Substitutions in a nanobody against a Thermaceae diphosphokinase

The target was 2-amino-4-hydroxy-6-hydroxymethyldihydropteridine diphosphokinase from Thermaceae.

Target sequence: MHRYAIALGSNLGDRLAYLRQGLALLLQRTDAFELCSSQVYDTDPVGGPEGQNTYLNAAVTFKSRLEPPVLLEHLLAIERQAGRKRHRPNEPRTLDLDLLLCDALRLQTPALTLPHPRMHLRAFVLVPLAEIAPDWVVPGLEQSVGALQARLGTAGVRPTGLRL

Starting nanobody, numbered sequentially along the chain: QVQLVESGGGMVQPGGSLRLSCAASGFTFSEFFMSWVRRAPGKGPEWVSTIGGLLGITNYADSVKGRFTISRDNAKNTLYLQMNSLKPEDTALYYCARVGTNSIRDSEYDHWGQGTQVTVSS

The predicted pose of the binder on its target:
Amino acid sequence: MHRYAIALGSNLGDRLAYLRQGLALLLQRTDAFELCSSQVYDTDPVGGPEGQNTYLNAAVTFKSRLEPPVLLEHLLAIERQAGRKRHRPNEPRTLDLDLLLCDALRLQTPALTLPHPRMHLRAFVLVPLAEIAPDWVVPGLEQSVGALQARLGTAGVRPTGLRL
Amino acid sequence: QVQLVESGGGMVQPGGSLRLSCAASGFTFSEFFMSWVRRAPGKGPEWVSTIGGLLGITNYADSVKGRFTISRDNAKNTLYLQMNSLKPEDTALYYCARVGTNSIRDSEYDHWGQGTQVTVSS
């Protein structure tokens, strides 16, 4: 039995609908329970040109019996499934699901790194996650999500009040 | 070093079939998602299909669903694409690609083969 943290993001098409579809498929495919979700945040694109759509981002925590590599396979499959809603066959995927944390586990393989190696550098990850799991200590950094978020700040991340 | 080598392309009439193969080496094949991506003349890359390494979960682009089947043999480090009911619009250079380790807001293939040409002409 593991506790997981996942980041959700979308910046193309009906962004909120993609996030909600992603969550619904997550619940269906991963046997998730005790789910907690953040509100939805409107976030600036990192390093993108002007006129680029902003992202909608959220975080969820949940428990599941699935081991991290199995969970990751479901997440990647959900991304592909959500992205196939467009009629043009060359459209990029419009849903990102990122595995951030599993308990206090530290894992590094070519296919999967936990904690996610860049989560502590991204306000659009830490702000939503700190809303729902501020006390979760990030392995290897030995600081809580809330402490990391406070240090990084909130630049480019705006609450919307919307829920998944 | 990671290598991906495609084979099995060729010329076929509409309605025909082809089976593509991709030989993988230099990494633990069973740990990675693998995709087929195609590039038609004058167009950008188009995702075709993806298969997971552990559970074998498959996904297909709408344009190929029901006609193409992705599969893998982890013991032989080989990825396959069975293409049935081929249409002229399936003409493209077909690439085998490894799905890279996710980073936040990066979702990219980290290794590509050289591609194998499929031509469907009446």

All structures and binding outcomes were computed, and none was measured in an experiment.

The first design carried G52L in CDR2 and was predicted to be a poorer binder than the start. G52 had only grazed the target's E73. The leucine variant could not be placed reliably, so no contacts explain the loss, and the starting sequence remained the working design.

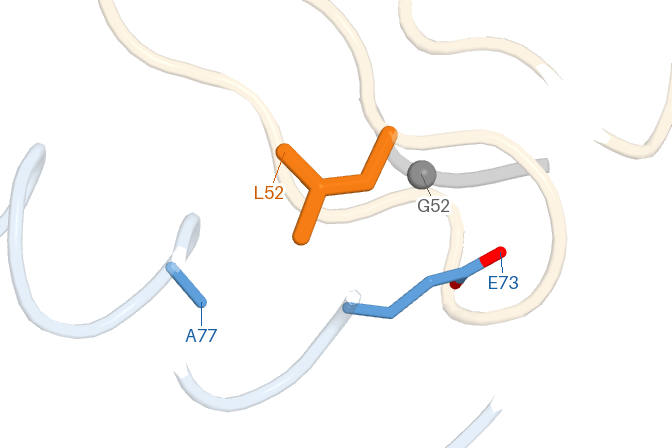
G52L beside target E73 and A77, with the old side chain in gray, the new one in orange and target residues in blue. Only one of the repeated predictions is pictured each time, with dashes for its possible hydrogen bonds; only those that persist from model to model count as bonds in the text.

Versus the working design, I104D in CDR3 was predicted to bind far better. Isoleucine had rested against target D98, H116, F124 and V125, whereas aspartate made only light contact with target R118. A carboxylate may suit that arginine's surroundings better than a hydrophobic group, although so slight a contact hardly explains the size of the gain. I104D was carried forward.

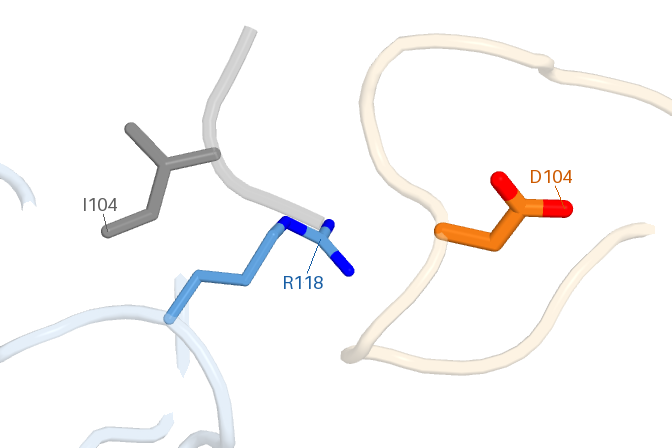
I104D near target R118, with the old binder laid onto the new pose.

The complex with T101R in CDR3 was modeled as less tight than that of the working design. Threonine had touched target A111, and arginine reached L72 and L112 as well. Placing a charge among these nonpolar side chains probably cost more than the extra contact returned.

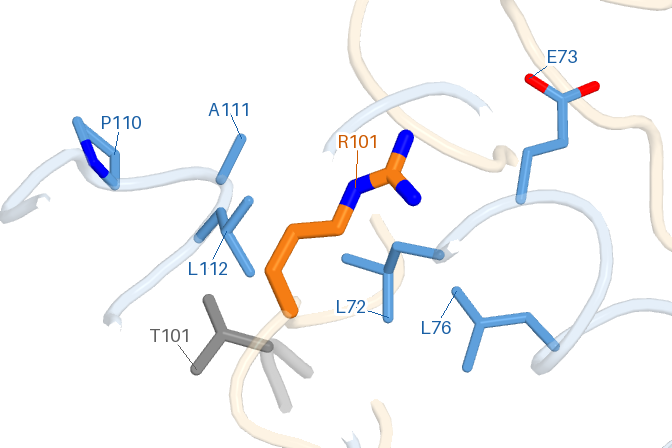
T101R among target L72, L76, A111 and L112.

T101L, at the same position, was expected to weaken binding. Leucine lay against target A111 just as threonine had, so the contacts offer little explanation. Since an uncharged replacement also lost ground, the small size or the hydroxyl of threonine may matter.

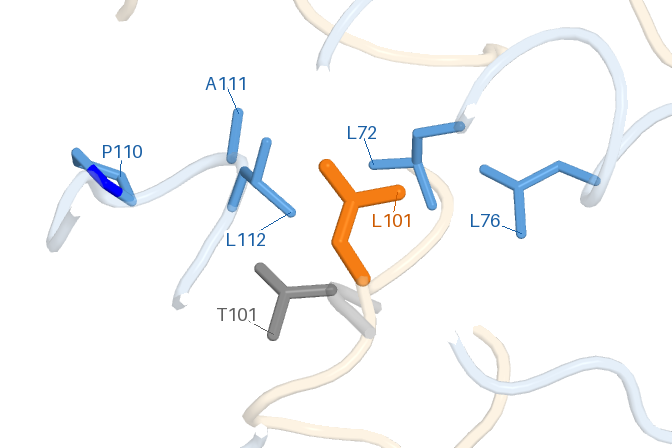
T101L with target L72, P110, A111 and L112.

With E108G in CDR3, the binder was predicted to hold the target less firmly. Glutamate had formed salt bridges with target R80 and R84, while glycine merely brushed target N90. The binder's framework residue T50 also lost its hydrogen bond and packing with R80. Leaving these arginines without their acidic partner was the likely cost.

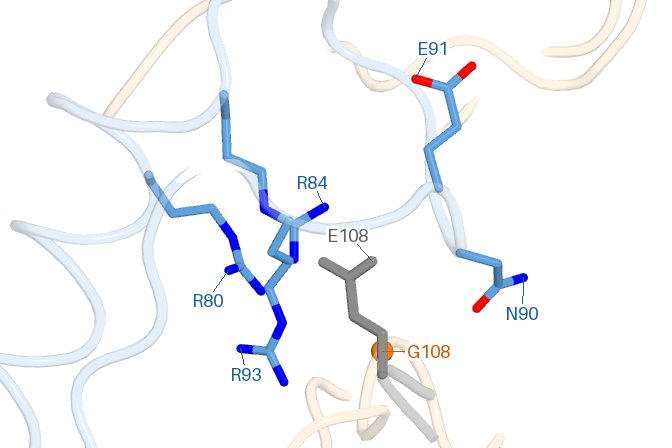
E108G near target R80, R84, N90 and R93.

The design with E31L in CDR1 was computed to be a weaker binder. Glutamate had skimmed target P110 and A111, and leucine settled more closely on A111, while the binder's I57 gained contact with target H74. These added contacts do not account for the decline.

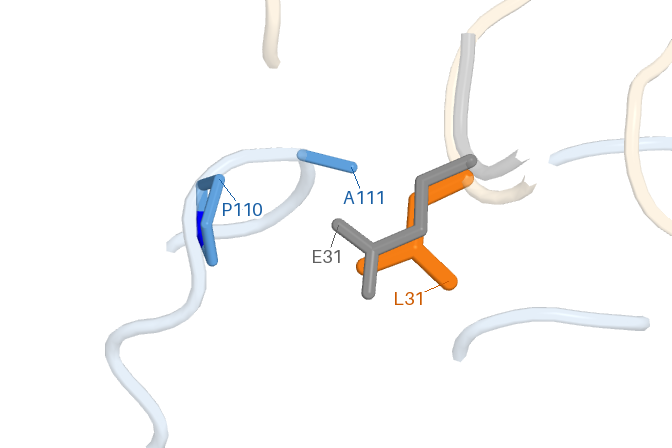
E31L beside target P110 and A111.

Compared with the working design, E108H was predicted to bind far worse. The salt bridges to target R80 and R84 gave way to a marginal contact with target R93, and the binder's K65 came close to the like charge of R84. Histidine, being mostly neutral, presumably could not stand in for an acid in this positive patch.

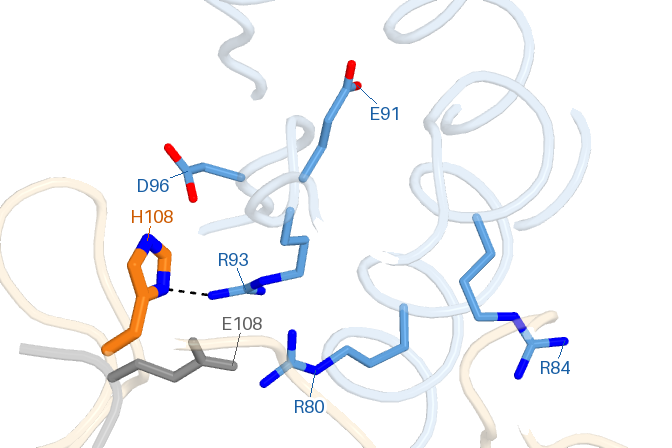
E108H among target R80, R84 and R93.

The complex with G53P in CDR2 was modeled as tighter. Glycine had scarcely reached target E73, whereas proline packed against it. The binder's F33, L54 and I57 gained contacts with target L72, V70 and E73, respectively, although F33 left target A77. Proline restricts the backbone and may have steadied the loop against this helix. G53P joined I104D in the working design.

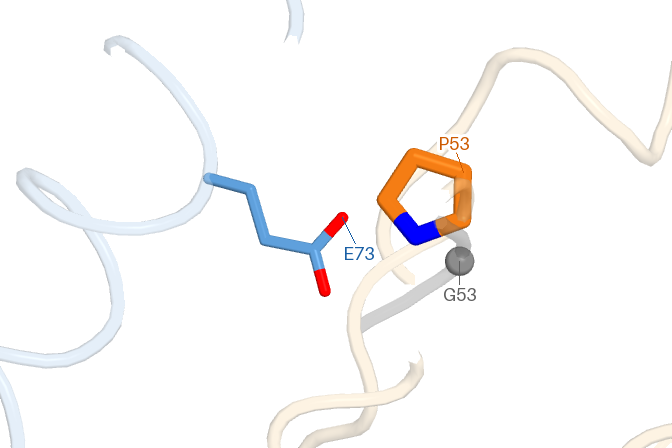
G53P beside target E73.

There was reason to expect much weaker binding from N59Y in CDR2. Asparagine had lain against target A77 and R80 and hydrogen-bonded to the A77 backbone. The tyrosine variant gave no dependable binding geometry, so crowding of the helix by its ring is only a possibility.

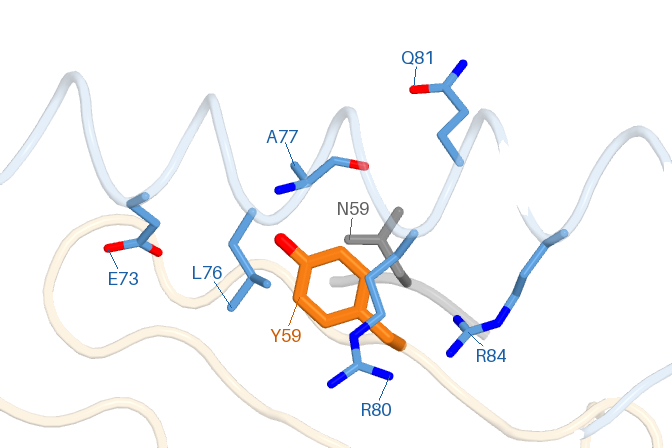
N59Y near target A77, R80, Q81 and R84.

With N102R in CDR3, the binder's predicted hold on the target loosened. Asparagine had contacted target T113 and P117 and hydrogen-bonded to the T113 backbone. Arginine instead reached target L72 and L76, formed a salt bridge with E79 and bonded to the L97 backbone. It also approached the positive charge of target R93, and the binder's F32 and T101 lost contact with target A111. These costs apparently outweighed the new bonds.

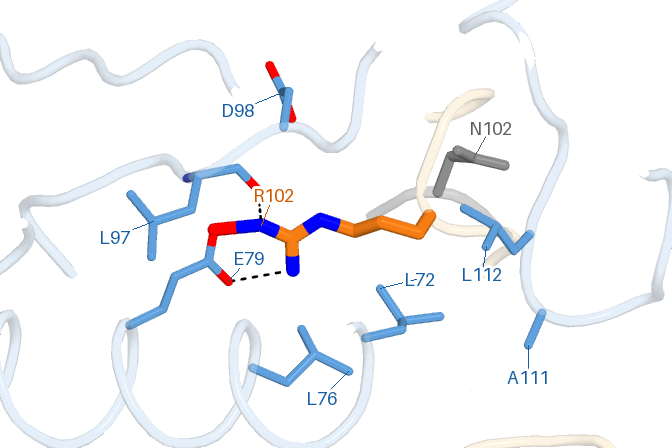
N102R among target L72, L76, E79, L97 and A111.

The E31D design was predicted to be a roughly equivalent binder. The shorter acid still grazed target A111 but no longer P110. Elsewhere, the binder's D104 and R105 lost hydrogen bonds to target H116 and N57, perhaps offset by D104 moving away from the like charge of target D98. The substitution was not kept.

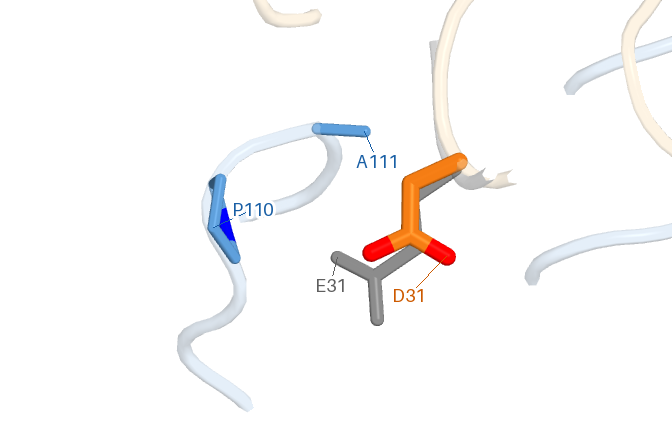
E31D beside target P110 and A111.

Against the working design, N59L was computed to bind far worse. Leucine preserved the packing on target A77 and R80, but its side chain could not hydrogen-bond to the A77 backbone. Bonds from the binder's T50 to target R80 and from its D104 to target H116 also disappeared. Together with N59Y, this suggested that a compact polar residue fits best here.

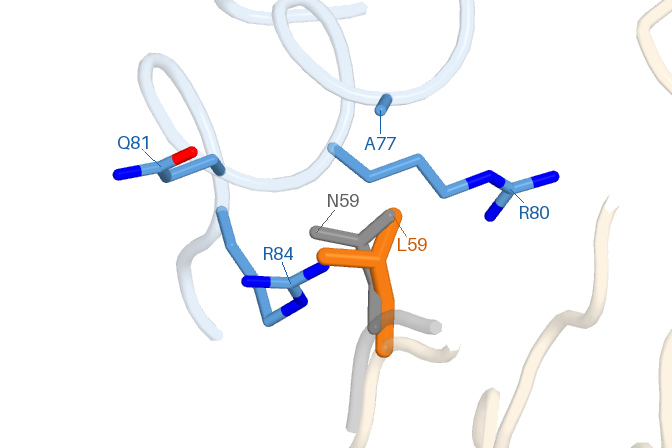
N59L near target A77, R80, Q81 and R84.

The complex with E31G was predicted to be far tighter than that of the working design. Glycine, like glutamate, hardly touched target P110 and A111, and the changes lay elsewhere. The binder's F33 and T50 gained packing on target A111 and L76, and its N102 formed a backbone-to-backbone hydrogen bond with A111. Some contacts were lost, including the bond from binder N59 to target A77. Removing the side chain may have let the neighboring loops seat better. E31G was carried forward.

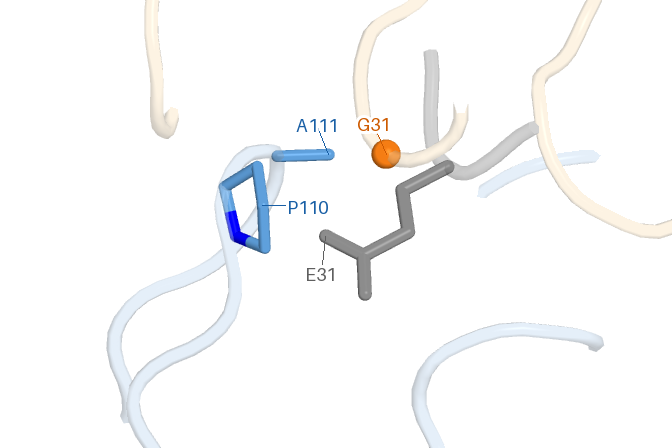
E31G beside target P110 and A111.

N102V was expected to make binding much weaker. In the new working design, asparagine lay along target L112, T113, H116 and P117, bonding to the T113 backbone and, through its own backbone, to target A111 and R118. Valine retained only the packing on H116 and P117. A branched, nonpolar residue probably could not support this hydrogen-bond network.

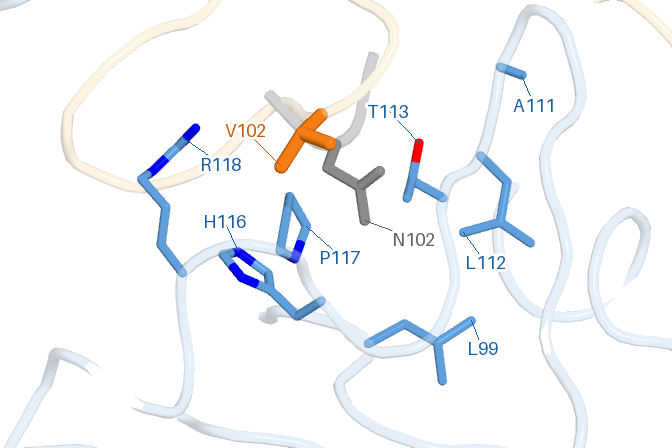
N102V with target A111, T113, H116, P117 and R118.

With G52Y, the modeled binder held the target far less firmly. Where glycine had made almost no contact, tyrosine covered target E73, L76 and A77 and bonded to the backbones of L76 and A77. However, the binder's G56 and I57 lost their backbone hydrogen bonds to E73. Considered alongside G52L, this suggested that bulk at position 52 disturbs the loop's grip on E73.

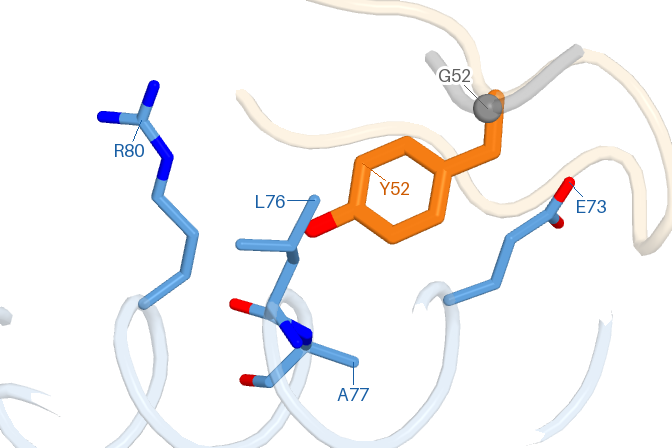
G52Y among target E73, L76, A77 and R80.

The T101Y design was predicted to be a greatly impaired binder. Threonine had by now nestled against target P110, A111 and L112, with a hydrogen bond to the P110 backbone. Tyrosine gave up P110 and A111 to reach target L72, L76 and L99 and the L97 backbone, while the binder's F33, T50 and N59 lost packing contacts. As with arginine and leucine, the larger side chain seemed to fit less well.

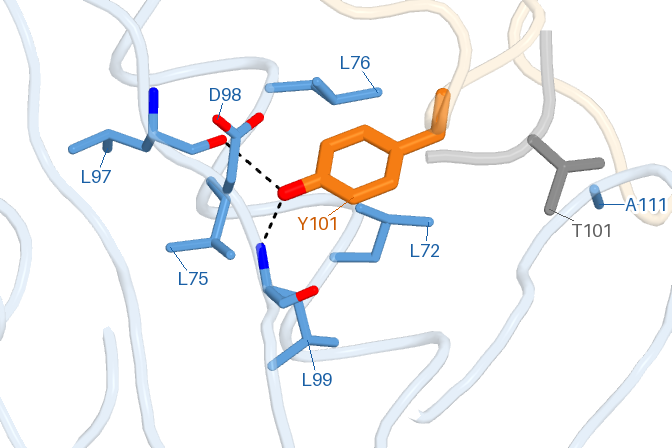
T101Y near target L72, L76, L97 and L99, with the old binder laid onto the new pose.

Versus the working design, R105Y in CDR3 was predicted to bind about equally well. Arginine had leaned on target Y55 and F124, whereas tyrosine met target D96, and the binder's D106 lost its salt bridge with target R122. The contacts do not show why this exchange was tolerated. R105 was retained.

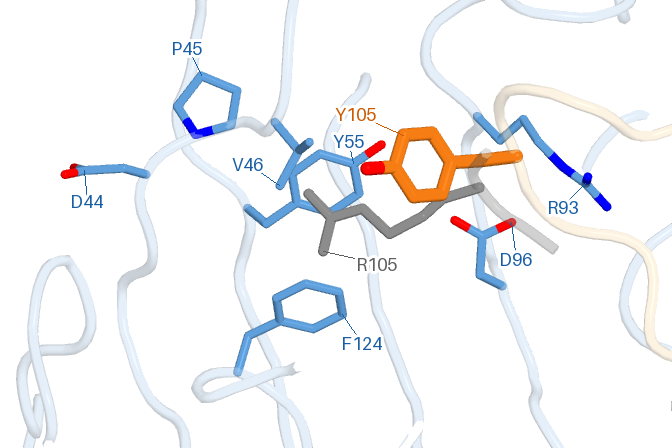
R105Y with target Y55, D96 and F124.

The best design overall was E31G+G53P+I104D, which had a confidently modeled interface and was predicted to bind far better than the start.

Final sequence: QVQLVESGGGMVQPGGSLRLSCAASGFTFSGFFMSWVRRAPGKGPEWVSTIGPLLGITNYADSVKGRFTISRDNAKNTLYLQMNSLKPEDTALYYCARVGTNSDRDSEYDHWGQGTQVTVSS

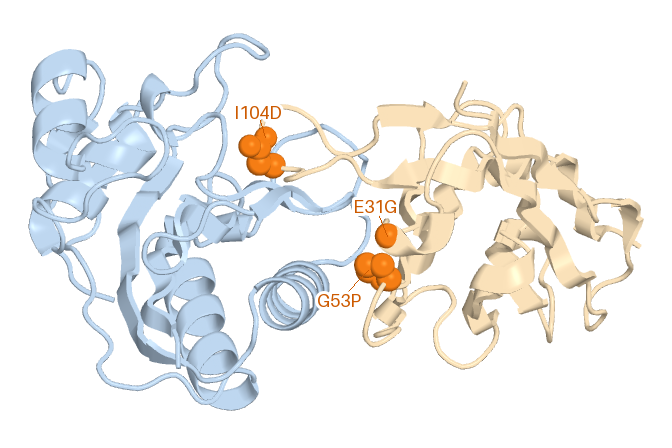
The final complex, with the target in pale blue, the binder in pale orange and the E31G+G53P+I104D positions as orange spheres.

For this target, the predictions favor an acidic CDR3 facing its arginines. In the final model, the binder's D104 paired with target R118 and R122 despite lying near target D98, D106 paired with target R122, and E108 with target R80, R84 and R93. They also favor small polar residues at binder positions 101 and 102, where threonine and asparagine bonded to the target backbone between P110 and T113.

Along the target helix, the preferred CDR2 has glycine at 52, proline at 53 and asparagine at 59, with the backbone of L54 through I57 bonding to target E73. The binder's aromatic F33 and W47 add packing, although neither was varied. Glycine is preferred at binder position 31, and 105 accepts arginine or tyrosine. The predictions argue against removing the acid at 108, against hydrophobic residues at 31, 59, 102 or 104, and against bulky ones at 52, 101 or 102, even when they make new contacts.